# Side-chain substitutions in a minibinder against a UPF0033 domain

The starting design was a 78-residue minibinder with three helices, set against a UPF0033 domain-containing protein from unclassified Candidatus Omnitrophota.

Target sequence: MTGMQDAAVMTVDVRDMTCAQALAVVARAISHRANGQRLHVLYNAQDVKRDLMVWAADRGVKMSEAGPDRLQVHR

Starting binder sequence: SPFELILKLAKDLIAKNQKAFKAGTGDLAINISEMHDFMEVMKDLIPELSGKERKKLEKAANEMFELAEKYKARLANQ

Predicted complex (target, then binder):
Amino acid sequence: MTGMQDAAVMTVDVRDMTCAQALAVVARAISHRANGQRLHVLYNAQDVKRDLMVWAADRGVKMSEAGPDRLQVHR
Amino acid sequence: SPFELILKLAKDLIAKNQKAFKAGTGDLAINISEMHDFMEVMKDLIPELSGKERKKLEKAANEMFELAEKYKARLANQ
């Protein structure tokens, strides 16, 4: 397991993006992350949060609030 | 459903970039990259679809590809 888990949380900033931009960026980051790596997503638009949460639910990706203006993507 | 969300977002992105192309606004390279990234989202979903949904999303992906090609041609002429 050593070397399979990135020690740092990867943060993806989608503030000031449209929903399409944000979803594409987040989907790509999830696709390329190391197995088990946690991601945080910085957002500042509620429609972006909503669309990301809907997409994550449909894809079986665990995504939840990690604070104001921040989502986390679990394993 | 993921189809309805992704098709809506694809259409919105096409409309945004058609408008920007006509107006000559925005950053050409950024807009190309944005469309290419979203085409990958559609490409990943299309094999999971069938029937009318698949045809609709394939049509949107082709429209976005053609639009991105127009942007690339303009960028190449700068």

Binder helices 1 and 2 lay across two helical stretches of the target. On helix 1, P2 rested on target D58, L5 on target D51, V54 and W55, and I6 on target L23. Binder L9 covered target C19 and A20, and binder L13 also met A20. On helix 2, F38 lay over target A20 and A24, and V41 over target L23 and A24. Binder E34 hydrogen-bonded to target Q21, while binder D37 and E48 formed salt bridges with target R28 and R59, respectively.

All structures and binding changes here were computed, and none was measured. Each step made substitutions in the parent sequence, meaning the best binder up to that point.

## Step 1: E48A

The model's guess was that E48A weakened binding. The glutamate on helix 2 had paired with target R59, and with alanine the binder could not be placed reliably. Alanine was probably too short to make a useful polar contact here. The parent sequence was kept.

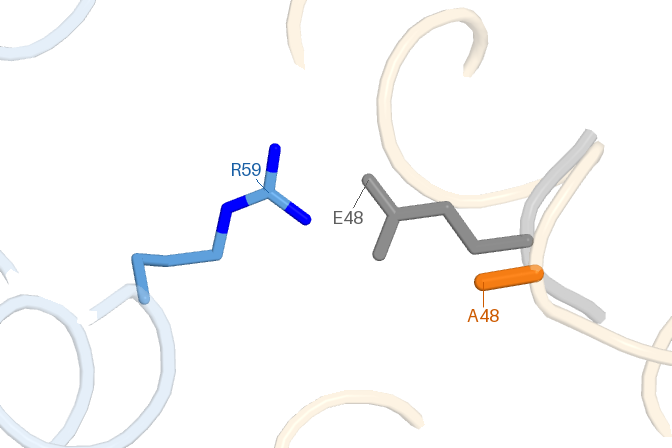
E48A beside target R59, with the old side chain in gray, the new one in orange and the target in blue. These views use one predicted model apiece and draw its polar contacts as dashes; the text follows the consensus of the predictions, so the two can differ.

## Step 2: L9Y

The model said L9Y greatly weakened the interface. Leucine on helix 1 had fitted against target C19 and A20, whereas the variant had no dependable binding position. Such small target residues let a helix approach closely, which may have left no room for a tyrosine ring. The substitution was dropped.

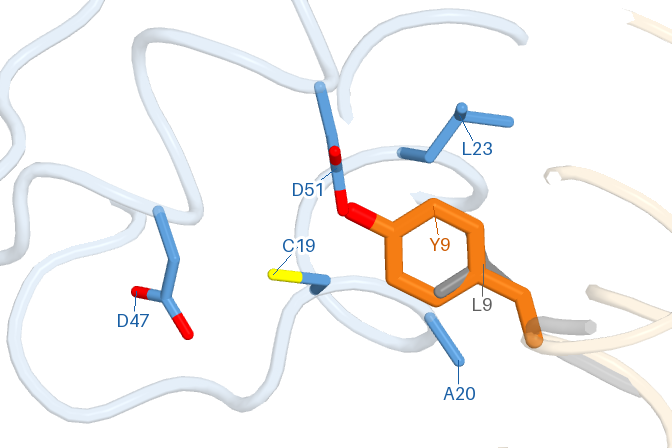
L9Y laid onto the earlier design's pose, near target C19, A20, L23, D47 and D51.

## Step 3: L9H

The predicted verdict on L9H was much worse binding. The leucine over target C19 and A20 was again gone, and again the complex was uncertain. Histidine is smaller than tyrosine, but both have flat rings with polar atoms, suggesting that this site preferred an aliphatic side chain. L9 stayed.

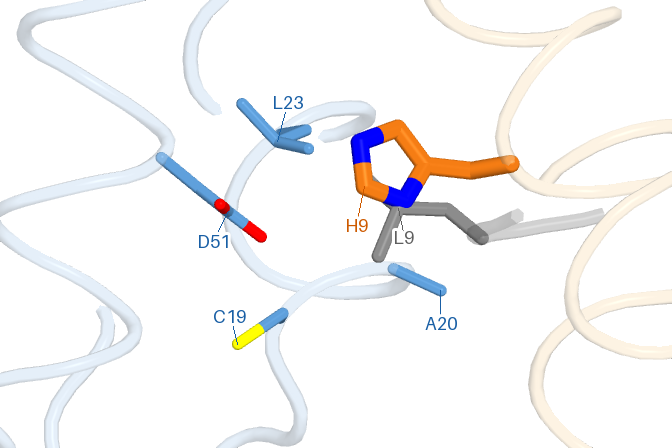
L9H with target C19, A20, L23 and D51.

## Step 4: K8R and E48R

For the K8R and E48R variant, predicted binding was far better. K8 on helix 1 had made no lasting target contact, but arginine, with its broad charged tip, formed a salt bridge with target D51. Position 48 switched partners from target R59 to D58, although its positive charge remained close to R59.

Packing shifted too: binder D37 settled against target A24 and R28, and target L23 met binder F38 in place of I6 and V41. The gain could not be assigned to either substitution alone, and both entered the parent sequence.

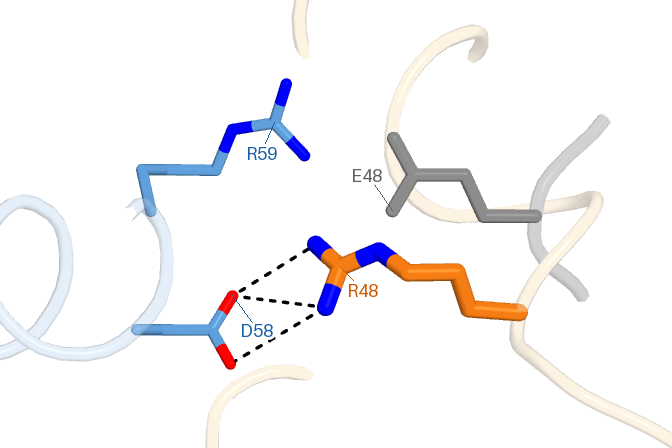
E48R with target D58 and R59.

## Step 5: K16Q

With K16Q, the design ranked above the parent sequence in predicted binding. The lysine on helix 1 had leaned on target Q21, and glutamine instead hydrogen-bonded to T18 in a target loop. A shorter, neutral amide may have suited this polar spot. Q16 was carried forward.

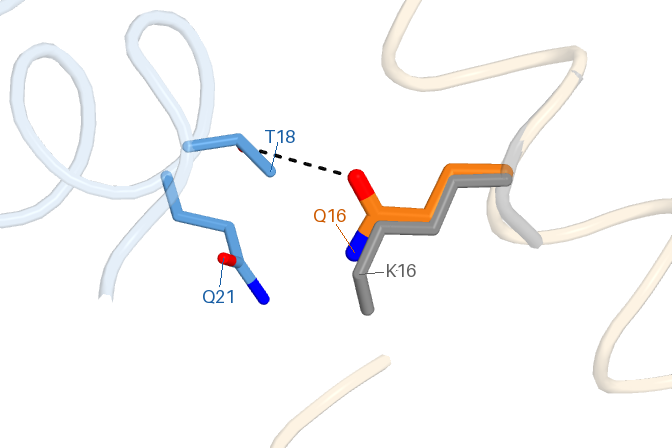
K16Q with target T18 and Q21.

## Step 6: E34I and R48E

The computed estimate was that E34I with R48E strengthened binding. Isoleucine gave up the hydrogen bond to target Q21 but still packed against it. The restored E48 recovered its salt bridge with target R59, while sitting near the negative target D58. Each position thus made a trade, and their contributions were not separated. This variant became the parent sequence.

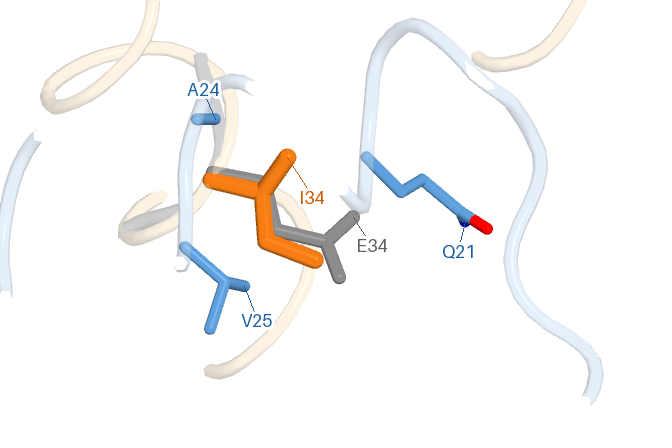
E34I with target Q21, A24 and V25.

## Step 7: I34L and A68Y

According to the model, I34L with A68Y left the interface about as strong as before. Leucine lay against target Q21 just as its isomer had. Position 68, on helix 3, made no sustained target contact as either alanine or tyrosine. Neither substitution was kept.

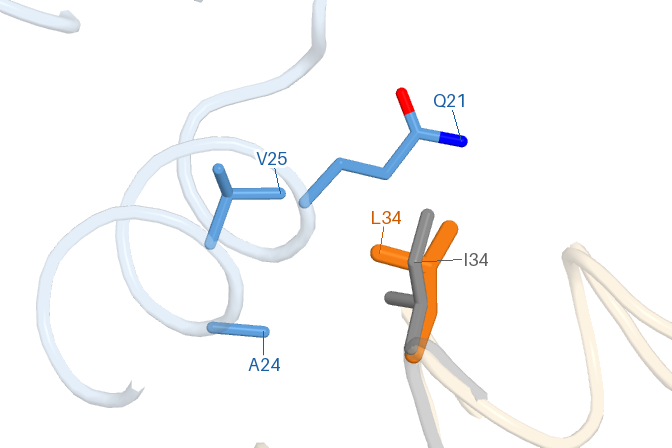
I34L with target Q21, A24 and V25.

## Step 8: L5N

The verdict on L5N was that predicted binding held steady. Leucine had packed against target D51, V54 and W55, while asparagine only grazed V54. The contacts did not explain why losing this packing cost so little. The parent sequence retained L5.

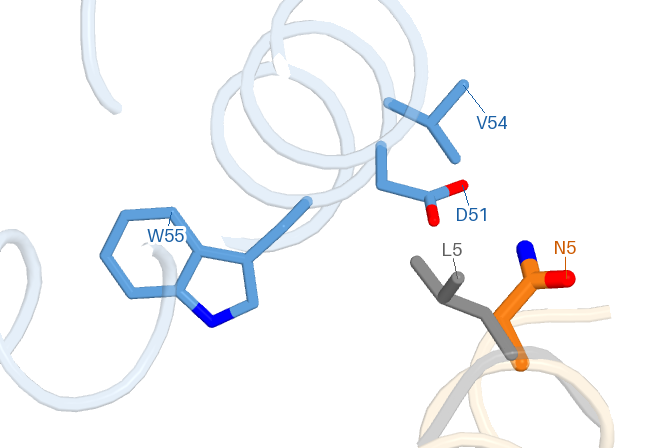
L5N with target D51, V54 and W55.

## Step 9: R8N and Q16R

The variant with R8N and Q16R was predicted to bind far worse. Asparagine at position 8 lost the salt bridge to target D51. Arginine at 16 lay against target T18, where glutamine in this parent had only brushed T18 and Q21. The parent's salt bridge between binder D44 and target R59 also disappeared. This step alone could not apportion the damage, and the pair was discarded.

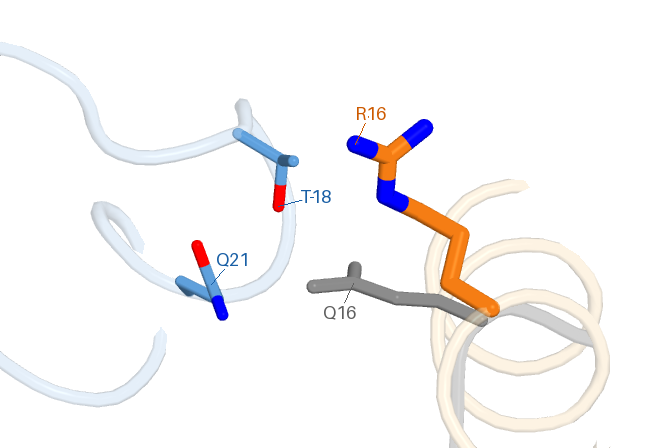
Q16R with target T18 and Q21.

## Step 10: I34R

With I34R, the design was expected to bind about as well as the parent sequence. The contact at position 34 moved from target Q21 to V25. Arginine has a hydrocarbon stem beneath its charge, which may have stood in for the isoleucine's nonpolar surface. I34 remained.

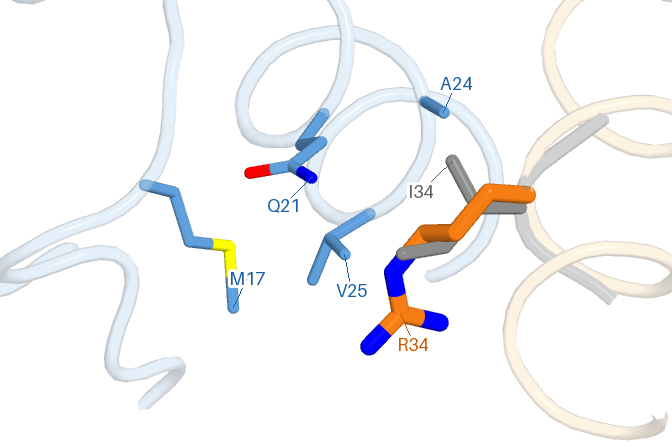
I34R with target M17, Q21, A24 and V25.

## Step 11: Q16R

The model's guess was that Q16R alone left binding essentially unchanged, and it was not adopted. Arginine again rested on target T18, replacing glutamine's light touch on T18 and Q21. This pointed to R8N, alone or in combination with Q16R, as the source of the large loss in step 9.

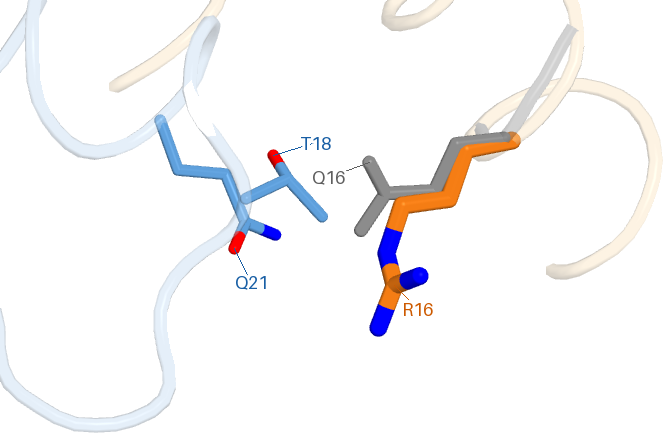
Q16R beside target T18 and Q21.

## Step 12: I34L

The model said I34L left the strength of the interface intact. Both side chains packed against target Q21, so the location of the branch seemed unimportant. Read with step 7, this suggested that A68Y had also done little. The parent sequence stood.

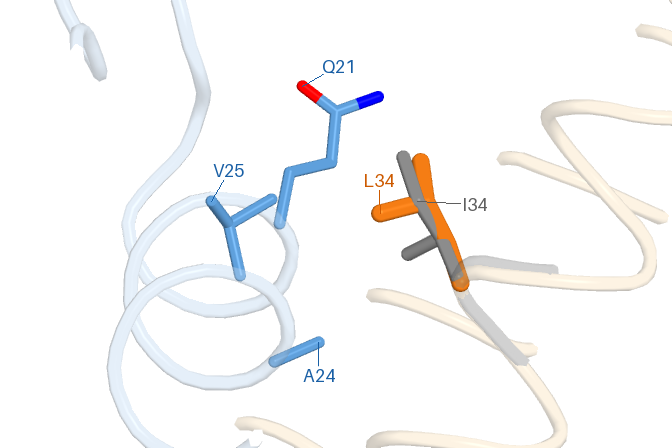
I34L beside target Q21, A24 and V25.

## Step 13: I34Y and D37Q

The computed verdict on I34Y with D37Q was that binding worsened. Tyrosine reached target V25 as well as Q21. Glutamine at 37 stayed against target R28 but lost the salt bridge, along with the contact to target A24.

Elsewhere, target L23 passed from binder F38 back to I6 and V41, binder D44 lost its pairing with target R59, and binder E48 no longer sat close to target D58. Removing the negative charge at 37 was a plausible cause, though tyrosine's bulk could also have shifted the helix. Both substitutions were dropped.

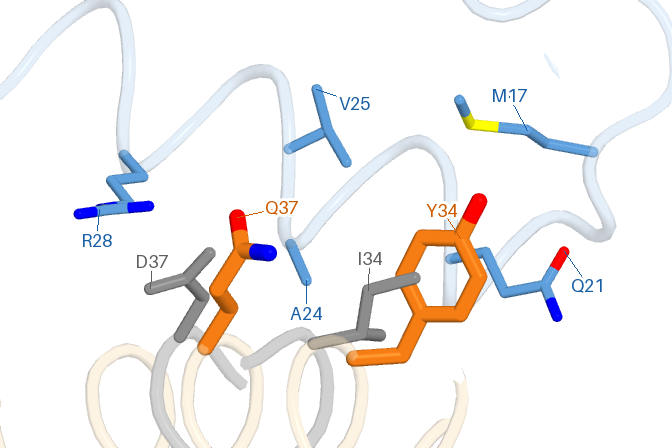
I34Y and D37Q with target M17, Q21, A24, V25 and R28.

## Step 14: R8M and D44G

For the R8M and D44G variant, modelled binding was about the same. Methionine made no steady contact where arginine had paired with target D51. On helix 2, glycine replaced the D44 salt bridge to target R59 with a backbone hydrogen bond, and binder L5 lost touch with target W55.

The salt bridges lost in step 9 were therefore missing here too, without a clear net penalty. Perhaps asparagine suited position 8 poorly because it is shorter and less favorable in a helix than lysine, arginine or methionine. The parent sequence was unchanged.

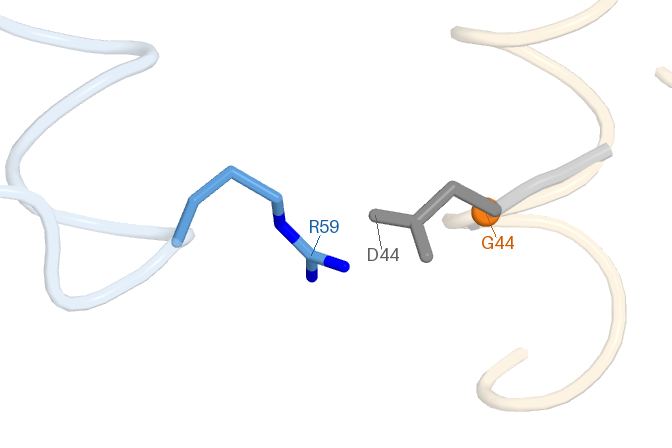
D44G with target R59.

## Step 15: L13K and D44Y

With L13K and D44Y, predicted binding fell far below that of the parent sequence. L13 had covered target A20 and D44 had paired with target R59, but the variant's placement was too uncertain to read new contacts. A charge beside the nonpolar A20 may have been costly, as may a large ring at binder position 44. Neither was tested alone or kept.

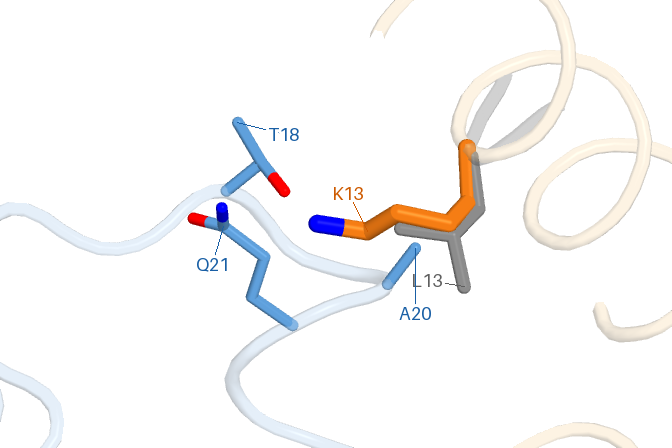
L13K laid onto the earlier design's pose, near target T18, A20 and Q21.

## Step 16: K22A and L75K

The computed estimate was that K22A with L75K made little difference to binding. These positions, on helices 1 and 3 respectively, had no persistent target contact before or after, which fitted the result. The substitutions were not carried forward.

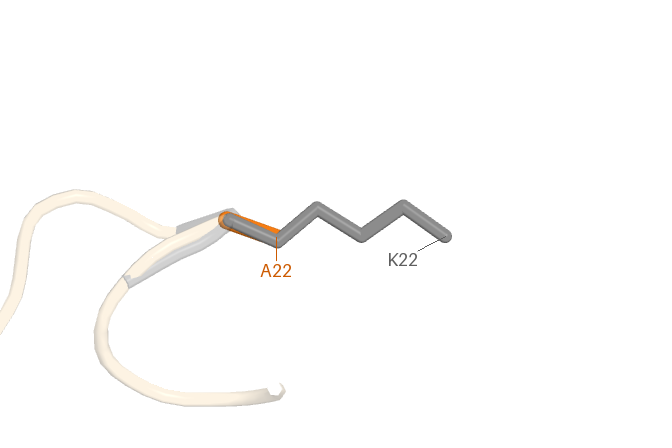
K22A, with no target residue near enough to draw.

## Step 17: L13F and Q16E

According to the model, L13F with Q16E left the interface about equally strong. Phenylalanine kept the contact with target A20 and extended to Q21. Glutamate hydrogen-bonded to target T18, which glutamine had only skimmed, while binder F38 lost contact with target L23. Gains and losses may have balanced, and the parent sequence was retained.

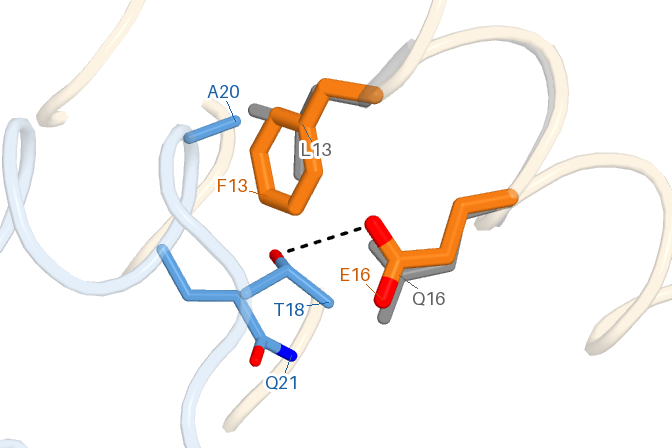
L13F and Q16E with target T18, A20 and Q21.

## Step 18: L45Y

The predicted verdict on L45Y was steady binding. Leucine on helix 2 had scarcely reached target D58 and R59. Tyrosine packed against them and target W55, and hydrogen-bonded to D58 and R59, while binder E48 was no longer close to the like-charged D58. These apparently favorable changes did not explain the flat outcome, and L45 stayed.

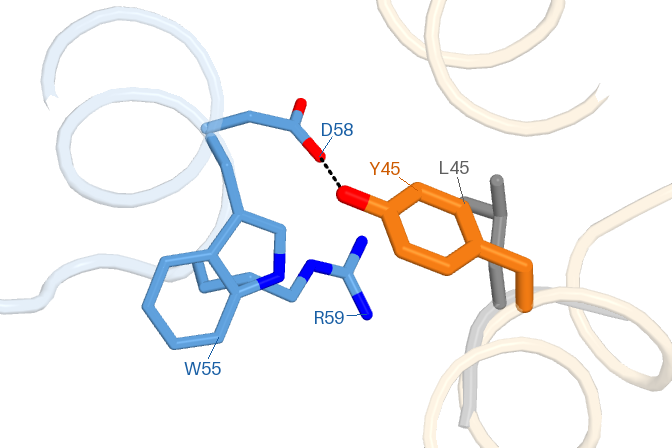
L45Y with target W55, D58 and R59.

## The final design

The best design was the one from step 6, which differed from the start by K8R, K16Q and E34I. It was predicted to bind far better than the starting design, with a confidently modelled interface.

Final binder sequence: SPFELILRLAKDLIAQNQKAFKAGTGDLAINISIMHDFMEVMKDLIPELSGKERKKLEKAANEMFELAEKYKARLANQ

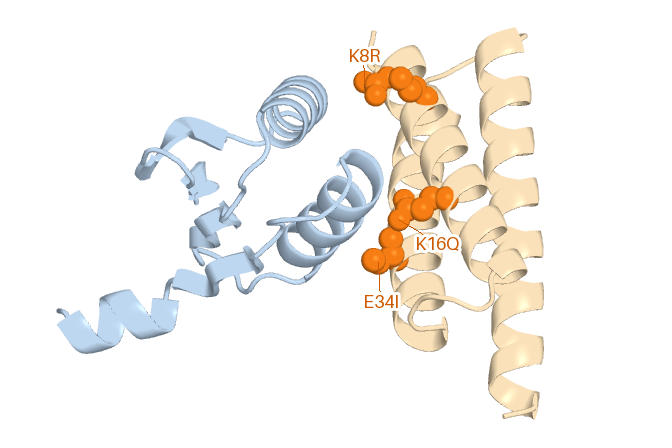
The whole final complex, with the target in pale blue, the binder in pale orange and the side chains that differ from the start as orange spheres.

## What this target wants from a binder

The predictions favored a nonpolar center, with binder L9, L13 and F38 covering target C19, A20, L23 and A24. Leucine at 9 was the clearest preference, while position 13 accepted phenylalanine alongside Q16E.

Around this center, the favored design offered complementary charges: binder R8 for target D51, D37 for target R28, and D44 and E48 for target R59. The pairings at 8 and 44 appeared replaceable. Glutamine or arginine served at position 16, and isoleucine, leucine or arginine at 34. Neither less packing at 5 nor more at 45 clearly changed predicted binding.

The predictions argued against polar rings at 9 and alanine at 48 and, less directly, asparagine at 8. They also disfavored L13K with D44Y and I34Y with D37Q, although those warnings applied only to the pairs.